# Nanobody substitutions against an Oceanirhabdus nucleotidase

A lysine on one helix of the target, a nucleotidase from Oceanirhabdus, stood out at the binding site: its long hydrocarbon stem offered a packing surface and its charged tip a polar partner. Beside it lay a strand with backbone groups available for hydrogen bonding. All structures and binding outcomes described here were computed, not measured.

Target sequence: MRYEMNICIDIDGTITNAYYWVNYMNEHFNLNLVDEDIIYYDLCKVAKVTEEQFEDFYRTYSDEIHGNAVIRENAKQVLENIAHEHNIYYVTARDSSLKKITEEWFQKTGLPKGQLFMLGSHNKVKKAMELKCDLFIEDRYENAIELSQSGIRVLLIDCYYNRHALNNNIKRVTDWTEIKEEIHMISKEKKYA

Starting nanobody: QVQLQESGGGLVQAGGSLRLSCAASGGTFNINAMGWFRQAPGKEREFVAASSSIDGSTYYADSVRGRFTISRDNAKNTVYLEMNSLKPEDTAVYYCAATDAVGVQEPKPGGYDFWGQGTQVTVSS

Backbone model:
Amino acid sequence: MRYEMNICIDIDGTITNAYYWVNYMNEHFNLNLVDEDIIYYDLCKVAKVTEEQFEDFYRTYSDEIHGNAVIRENAKQVLENIAHEHNIYYVTARDSSLKKITEEWFQKTGLPKGQLFMLGSHNKVKKAMELKCDLFIEDRYENAIELSQSGIRVLLIDCYYNRHALNNNIKRVTDWTEIKEEIHMISKEKKYA
Amino acid sequence: QVQLQESGGGLVQAGGSLRLSCAASGGTFNINAMGWFRQAPGKEREFVAASSSIDGSTYYADSVRGRFTISRDNAKNTVYLEMNSLKPEDTAVYYCAATDAVGVQEPKPGGYDFWGQGTQVTVSS
């Protein structure tokens, strides 16, 4: 009997490419950023703009950005595989006002169906505990730290903005192929314990 | 805490209709969707239908699409399930459930925080 897990999965930066926003910011703010410049999760800091300027940008582009979000290589295929063996839950900081755009994006991309929790904040610990989360897949360093400090195992997908020290409950992964391998190894740990 | 109370179950002949109700009371939990699961003897609990309180979206299992209709009274925190063209395979205990999930496509019981005690629906041939 395989070990069935409750796997919580972030959307932006985790399923999606982390840097597809760059072209929108360059166009709006007249910048020449490249992916390697995205060394902060806080895009106000990257673009060197005020929160008000960033809010104006976001209001102008949010539907287009979220509706056209680019999926990382192999993310769909790996998610399809793990959904057959595990319970997957999508847990996103996106505000619930983006429900329609997000659901249309799931339909358009063909990602496996799963329950969608739109929290409107980066605080994911309470929801993860409620879902009895065994493994959380994230790109945001601060979320990974908070989740791990609550006893939840985390796979942190490598991004320019999250290259900081990790604790024992967080493992850095480079892509969805490595995520698949880590899930397989965690599932096998029960067999040989 | 949120409490869910089902009503409206019973015995009906194949081809007949029933209407289930579920009222939510109490608690500080922010309910974004309410719906129904069912469990036949010896089988796992399966999704039936759900209604979003956010935008009124409805979601149905393929096995009931076109025969069952879910509706919602947000002012009363109550959902209704109109079950038409009932078949013997619809026989099950029907459980009301509530979640703060925004999207409920292919939902799992583990994503629902609150459950009713269940109401029996029996469809005779």

Residues are numbered sequentially along each chain, without an antibody numbering scheme, and belong to the binder unless assigned to the target. Initially, CDR2 surrounded that lysine, target K99, while CDR3 ran along target residues K113 to M118. Each variant was made from, and compared with, the best design so far, called the incumbent.

## D100→E and G110→S

The change was D100→E with G110→S, and the predicted hold on the target was looser. In CDR3, D100 had rested against target F117 and formed a salt bridge with target K127, close to the like charge of target E130. G110 had only grazed the surface. Glutamate's extra length may have misplaced the charge, but the variant could not be positioned reliably. The starting design remained the incumbent.

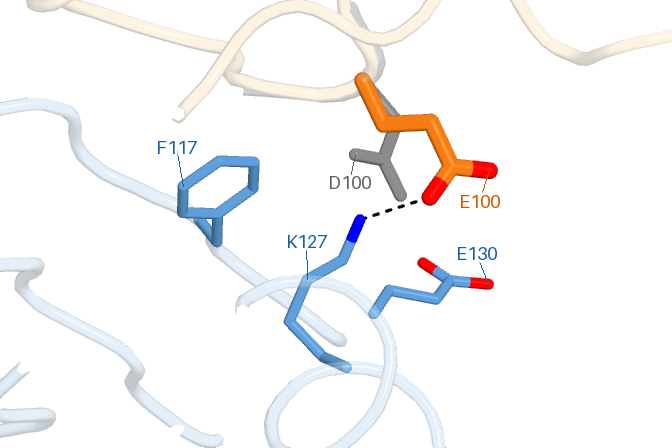
D100→E near target F117, K127 and E130, with the old side chain gray, the new one orange and target residues blue. In every panel, a dashed line is a polar contact in that particular model; the text goes by what most predictions agree on, which may be fewer bonds.

## P107→I and K108→Y

Predicted affinity after P107→I and K108→Y was reduced. P107 had lain against target Q115, while K108 had touched target Y89 and hydrogen-bonded through its backbone to target Q115. Losing proline's rigidity or adding an aromatic ring could have reshaped CDR3, though no dependable binding mode emerged to show which. The pair was dropped.

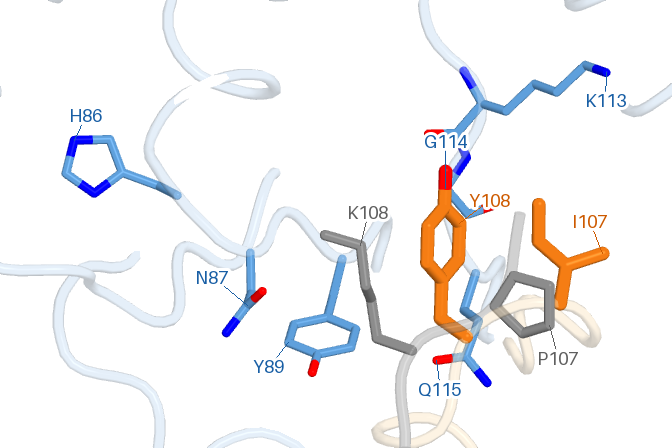
P107→I and K108→Y, laid onto the earlier design's pose, near target Y89, K113 and Q115.

## A101→G and D113→E

A101→G with D113→E merited a look because it improved predicted binding. The contacts did not explain why. Position 101 largely withdrew from target F117, and position 113 lost its salt bridge to target K127 while staying near the negative E130 of the target. P107's packing and K108's backbone hydrogen bond to target Q115 also disappeared. This variant became the incumbent.

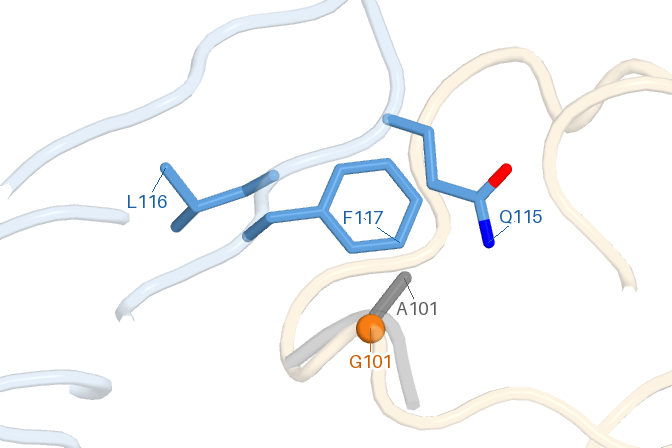
A101→G beside target Q115, L116 and F117.

## I54→T and Q105→Y

With I54→T and Q105→Y, the modelled hold loosened. In CDR2, the smaller, more polar threonine scarcely reached target K99, whose stem isoleucine had covered. Tyrosine kept glutamine's contact with target K113, and G111 gained a backbone hydrogen bond to target Q115. The lost hydrophobic packing was a plausible cost, and the incumbent stood.

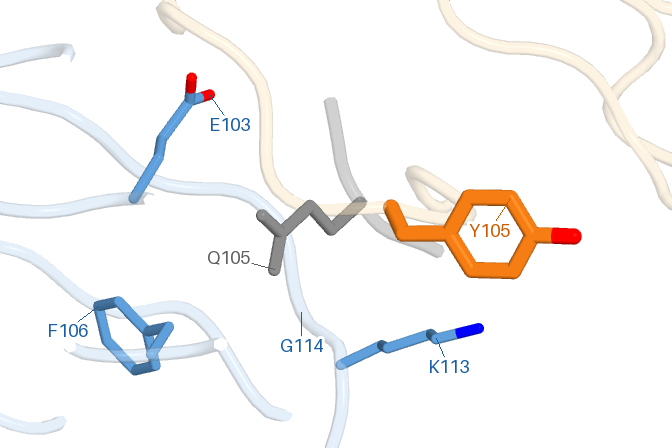
Q105→Y among target E103, F106, K113 and G114.

## K108→L and E113→L

Computed affinity after K108→L and E113→L improved. L108 retained the contact with target Y89 and added one with target N87. L113 settled against target E130, where glutamate had placed one negative charge near another. Relief of that repulsion and broader packing could each have helped. Both leucines were carried forward.

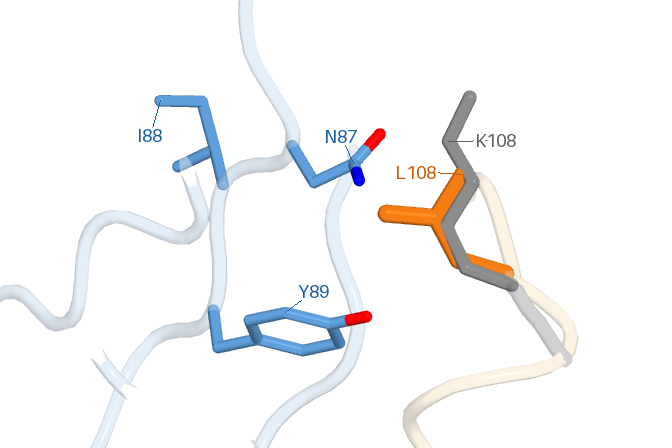
K108→L beside target N87, I88 and Y89.

## S52→N and G103→L

S52→N with G103→L deserved attention because it impaired predicted binding. Position 52 remained at the fringe of target K99. G103 had formed a backbone-to-backbone hydrogen bond with target L116, whereas L103 merely brushed target Q115. S57 and Y59 also lost their hydrogen bonds to target K99, and V102 left target M118. The losses suggested that both loops had shifted without compensation, and neither substitution was kept.

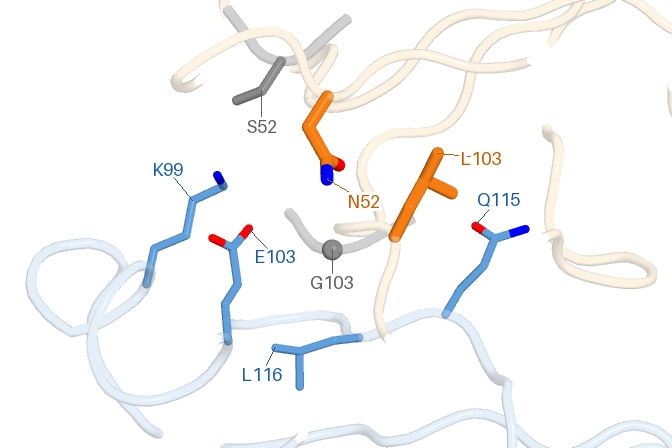
S52→N and G103→L near target K99, E103, Q115 and L116.

## D100→E and V102→M

The change was D100→E with V102→M, and the predicted hold was much looser. V102 had nestled among target K99, L116 and M118, its backbone bonded to that of L116. A longer methionine may have crowded this space, while glutamate again altered the partner of target K127. The variant's placement was too uncertain to separate these effects, and the incumbent stayed.

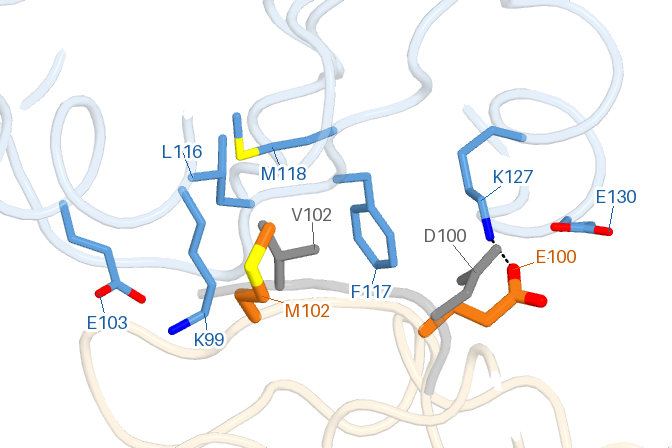
D100→E and V102→M near target K99, L116, M118, K127 and E130.

## T99→F and Q105→W

Predicted affinity after T99→F and Q105→W fell sharply. T99 had skimmed target Q115 and F117, and Q105 had leaned on target K113. The large rings possibly lacked room, consistent with the earlier loss in the Y105 variant, but no trustworthy complex resulted. Both were discarded.

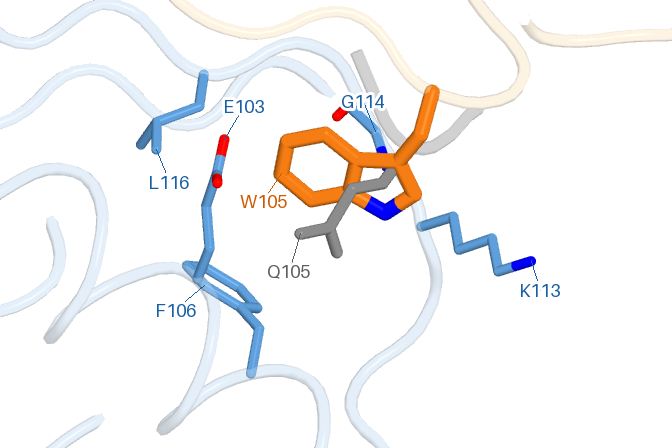
Q105→W near target F106, K113, G114 and L116.

## V102→P and L108→G

V102→P with L108→G was instructive because it greatly impaired modelled binding. Proline lacks a backbone amide hydrogen and could have disrupted the pairing with target L116. Glycine removed the side chain that had covered target N87 and Y89. The model found no convincing arrangement, and the incumbent was retained.

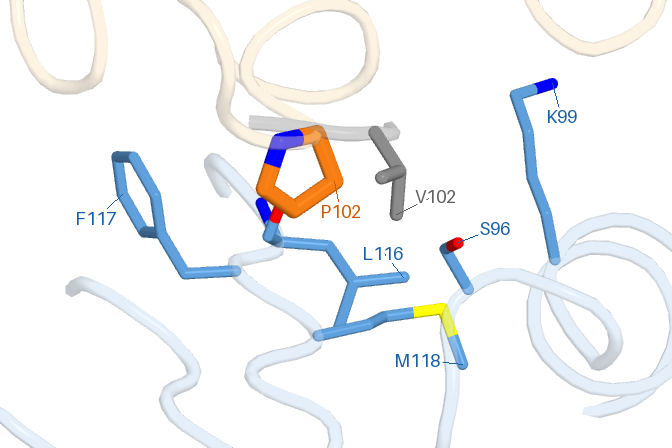
V102→P, laid onto the earlier design's pose, beside target K99, L116 and M118.

## D55→W and G111→W

With D55→W and G111→W, the computed hold became far looser. Tryptophan could not reproduce the salt bridge between D55 and target K99. G111 had sat just off target Y89, Q115, F117 and L131, perhaps with too little clearance for a ring. The binding geometry was left unresolved, and the variant was set aside.

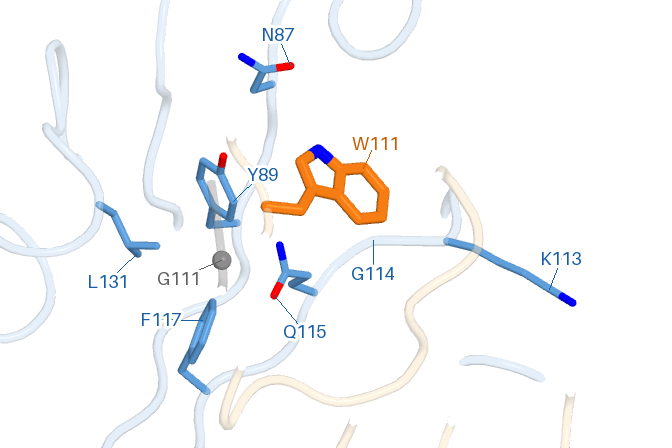
G111→W among target Y89, Q115, F117 and L131.

## D55→G and G101→E

Expected affinity after D55→G and G101→E dropped steeply. D55's charge was again removed, this time without added bulk, while glutamate introduced a charged side chain beside target Q115, L116 and F117. The two results suggested that the aspartate mattered, although each involved a second substitution and neither gave a reliable structure. The incumbent was unchanged.

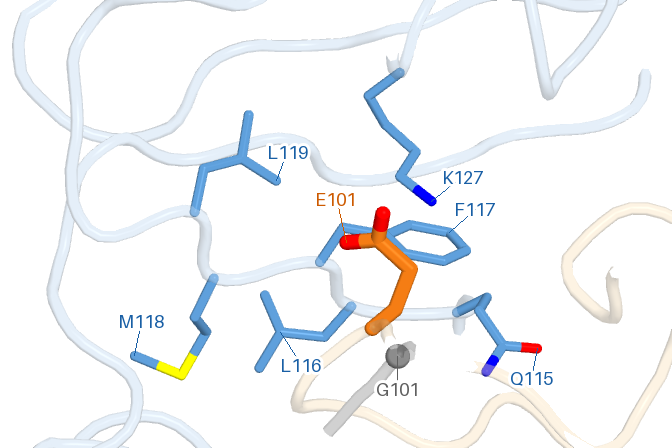
G101→E, laid onto the earlier design's pose, near target Q115, L116, F117 and K127.

## G103→I and G110→R

G103→I with G110→R repaid study because it greatly improved predicted binding. Where glycine had hardly touched the target, R110 lay against target N87 and Y89 and hydrogen-bonded to the backbone of target I88, a fitting use of arginine's long stem and polar tip. L108 gave up its own contacts with that patch.

I103 lost the backbone bond to target L116, as L103 had, and only grazed target K99 and E103. S57 lost its bond to target K99. However, I54 reached target S96, Q105 met target F106, and V102 gained a backbone hydrogen bond to target Q115. The arginine and this resettling probably outweighed the losses, though neither substitution was tested alone. The variant became the incumbent.

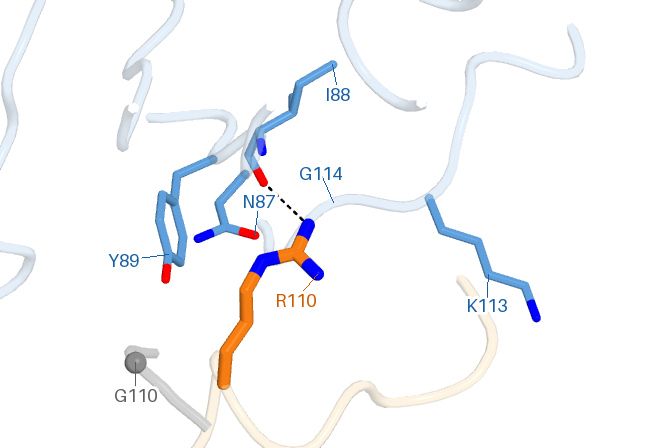
G110→R beside target N87, I88 and Y89.

## Y59→L and E106→D

The change was Y59→L with E106→D, and the predicted hold was far looser. Y59 had hydrogen-bonded to target K99 and E103 and packed against the latter; leucine, with no hydroxyl, made no lasting contact. D106 preserved the salt bridge to target K113, which made the missing tyrosine the likelier cause. S57 regained its bond to target K99, but D100, V102 and V104 lost contacts with target F117, Q115 and F106, respectively. The pair was rejected.

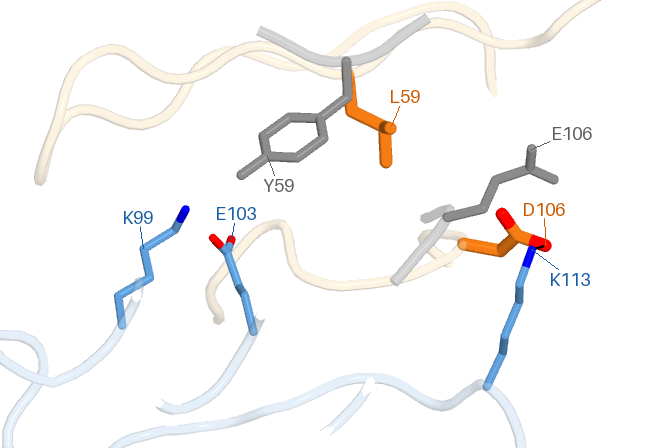
Y59→L and E106→D near target K99, E103 and K113.

## I54→Q and L113→N

Modelled affinity after I54→Q and L113→N was greatly reduced. I54 had covered target S96 and K99, while L113 by then only skirted target K127 and E130. No credible complex was obtained, but the result echoed the T54 variant and hinted that position 54 needed a nonpolar side chain. The incumbent stood.

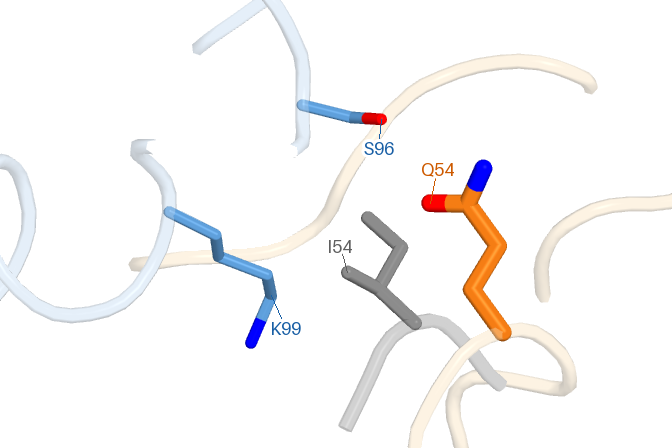
I54→Q beside target S96 and K99.

## Y59→K and V104→N

Y59→K with V104→N was worth examining because it severely impaired predicted binding. Lysine replaced the tyrosine's hydroxyl and ring with a positive charge near target K99. Asparagine put a polar amide where V104 had fitted among target T102, E103, F106 and L116. Either could have been costly, and the variant's position remained uncertain. It was not adopted.

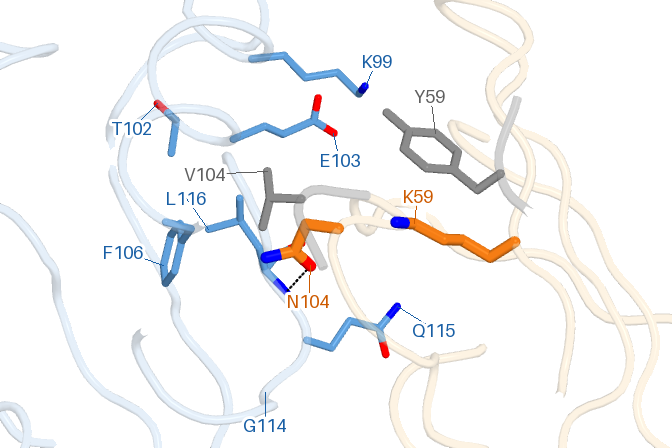
Y59→K and V104→N near target K99, T102, E103, F106 and L116.

## The resulting design

The best design overall carried A101→G, G103→I, K108→L, G110→R and D113→L. It was predicted to bind far better than the start, with a confidently modelled interface.

Final sequence: QVQLQESGGGLVQAGGSLRLSCAASGGTFNINAMGWFRQAPGKEREFVAASSSIDGSTYYADSVRGRFTISRDNAKNTVYLEMNSLKPEDTAVYYCAATDGVIVQEPLPRGYLFWGQGTQVTVSS

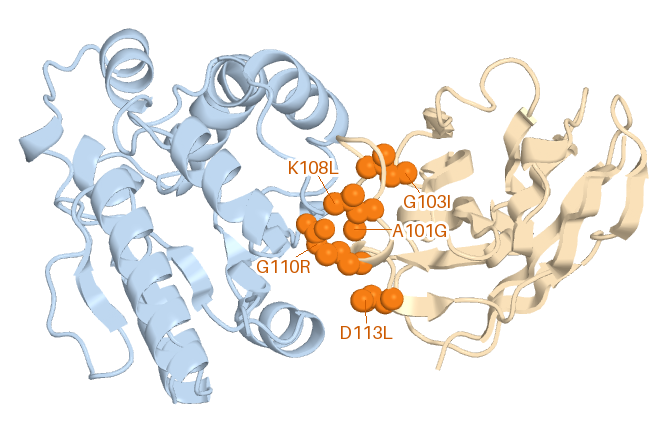
The whole final complex, with the target pale blue, the binder pale orange and side chains that differ from the start as orange spheres.

## What the target wants

Because substitutions came in pairs, preferences at single positions remained inferences. Around target K99, the predictions favored a hydrophobic I54, an acidic D55 that bridged to target K99 and K100, and Y59, whose hydroxyl reached target K99 and E103. In CDR3, they favored compact valines at 102 and 104 against target L116, M118 and F106, with the backbone of V102 free to pair with the strand.

Further along, the favored design used Q105 to hydrogen-bond to the backbone of target L111, P112 and G114, acids at 100 and 106 to meet target K127 and K113, and R110 to cover target N87 and Y89. Glycine at 101 and an uncharged residue at 113, near target E130, accompanied gains.

The predictions disfavored variants with large aromatic rings at 99, 105 or 111, polar replacements for I54 or V104, glutamate at 100 or 101, methionine or proline at 102, or the loss of D55 or Y59.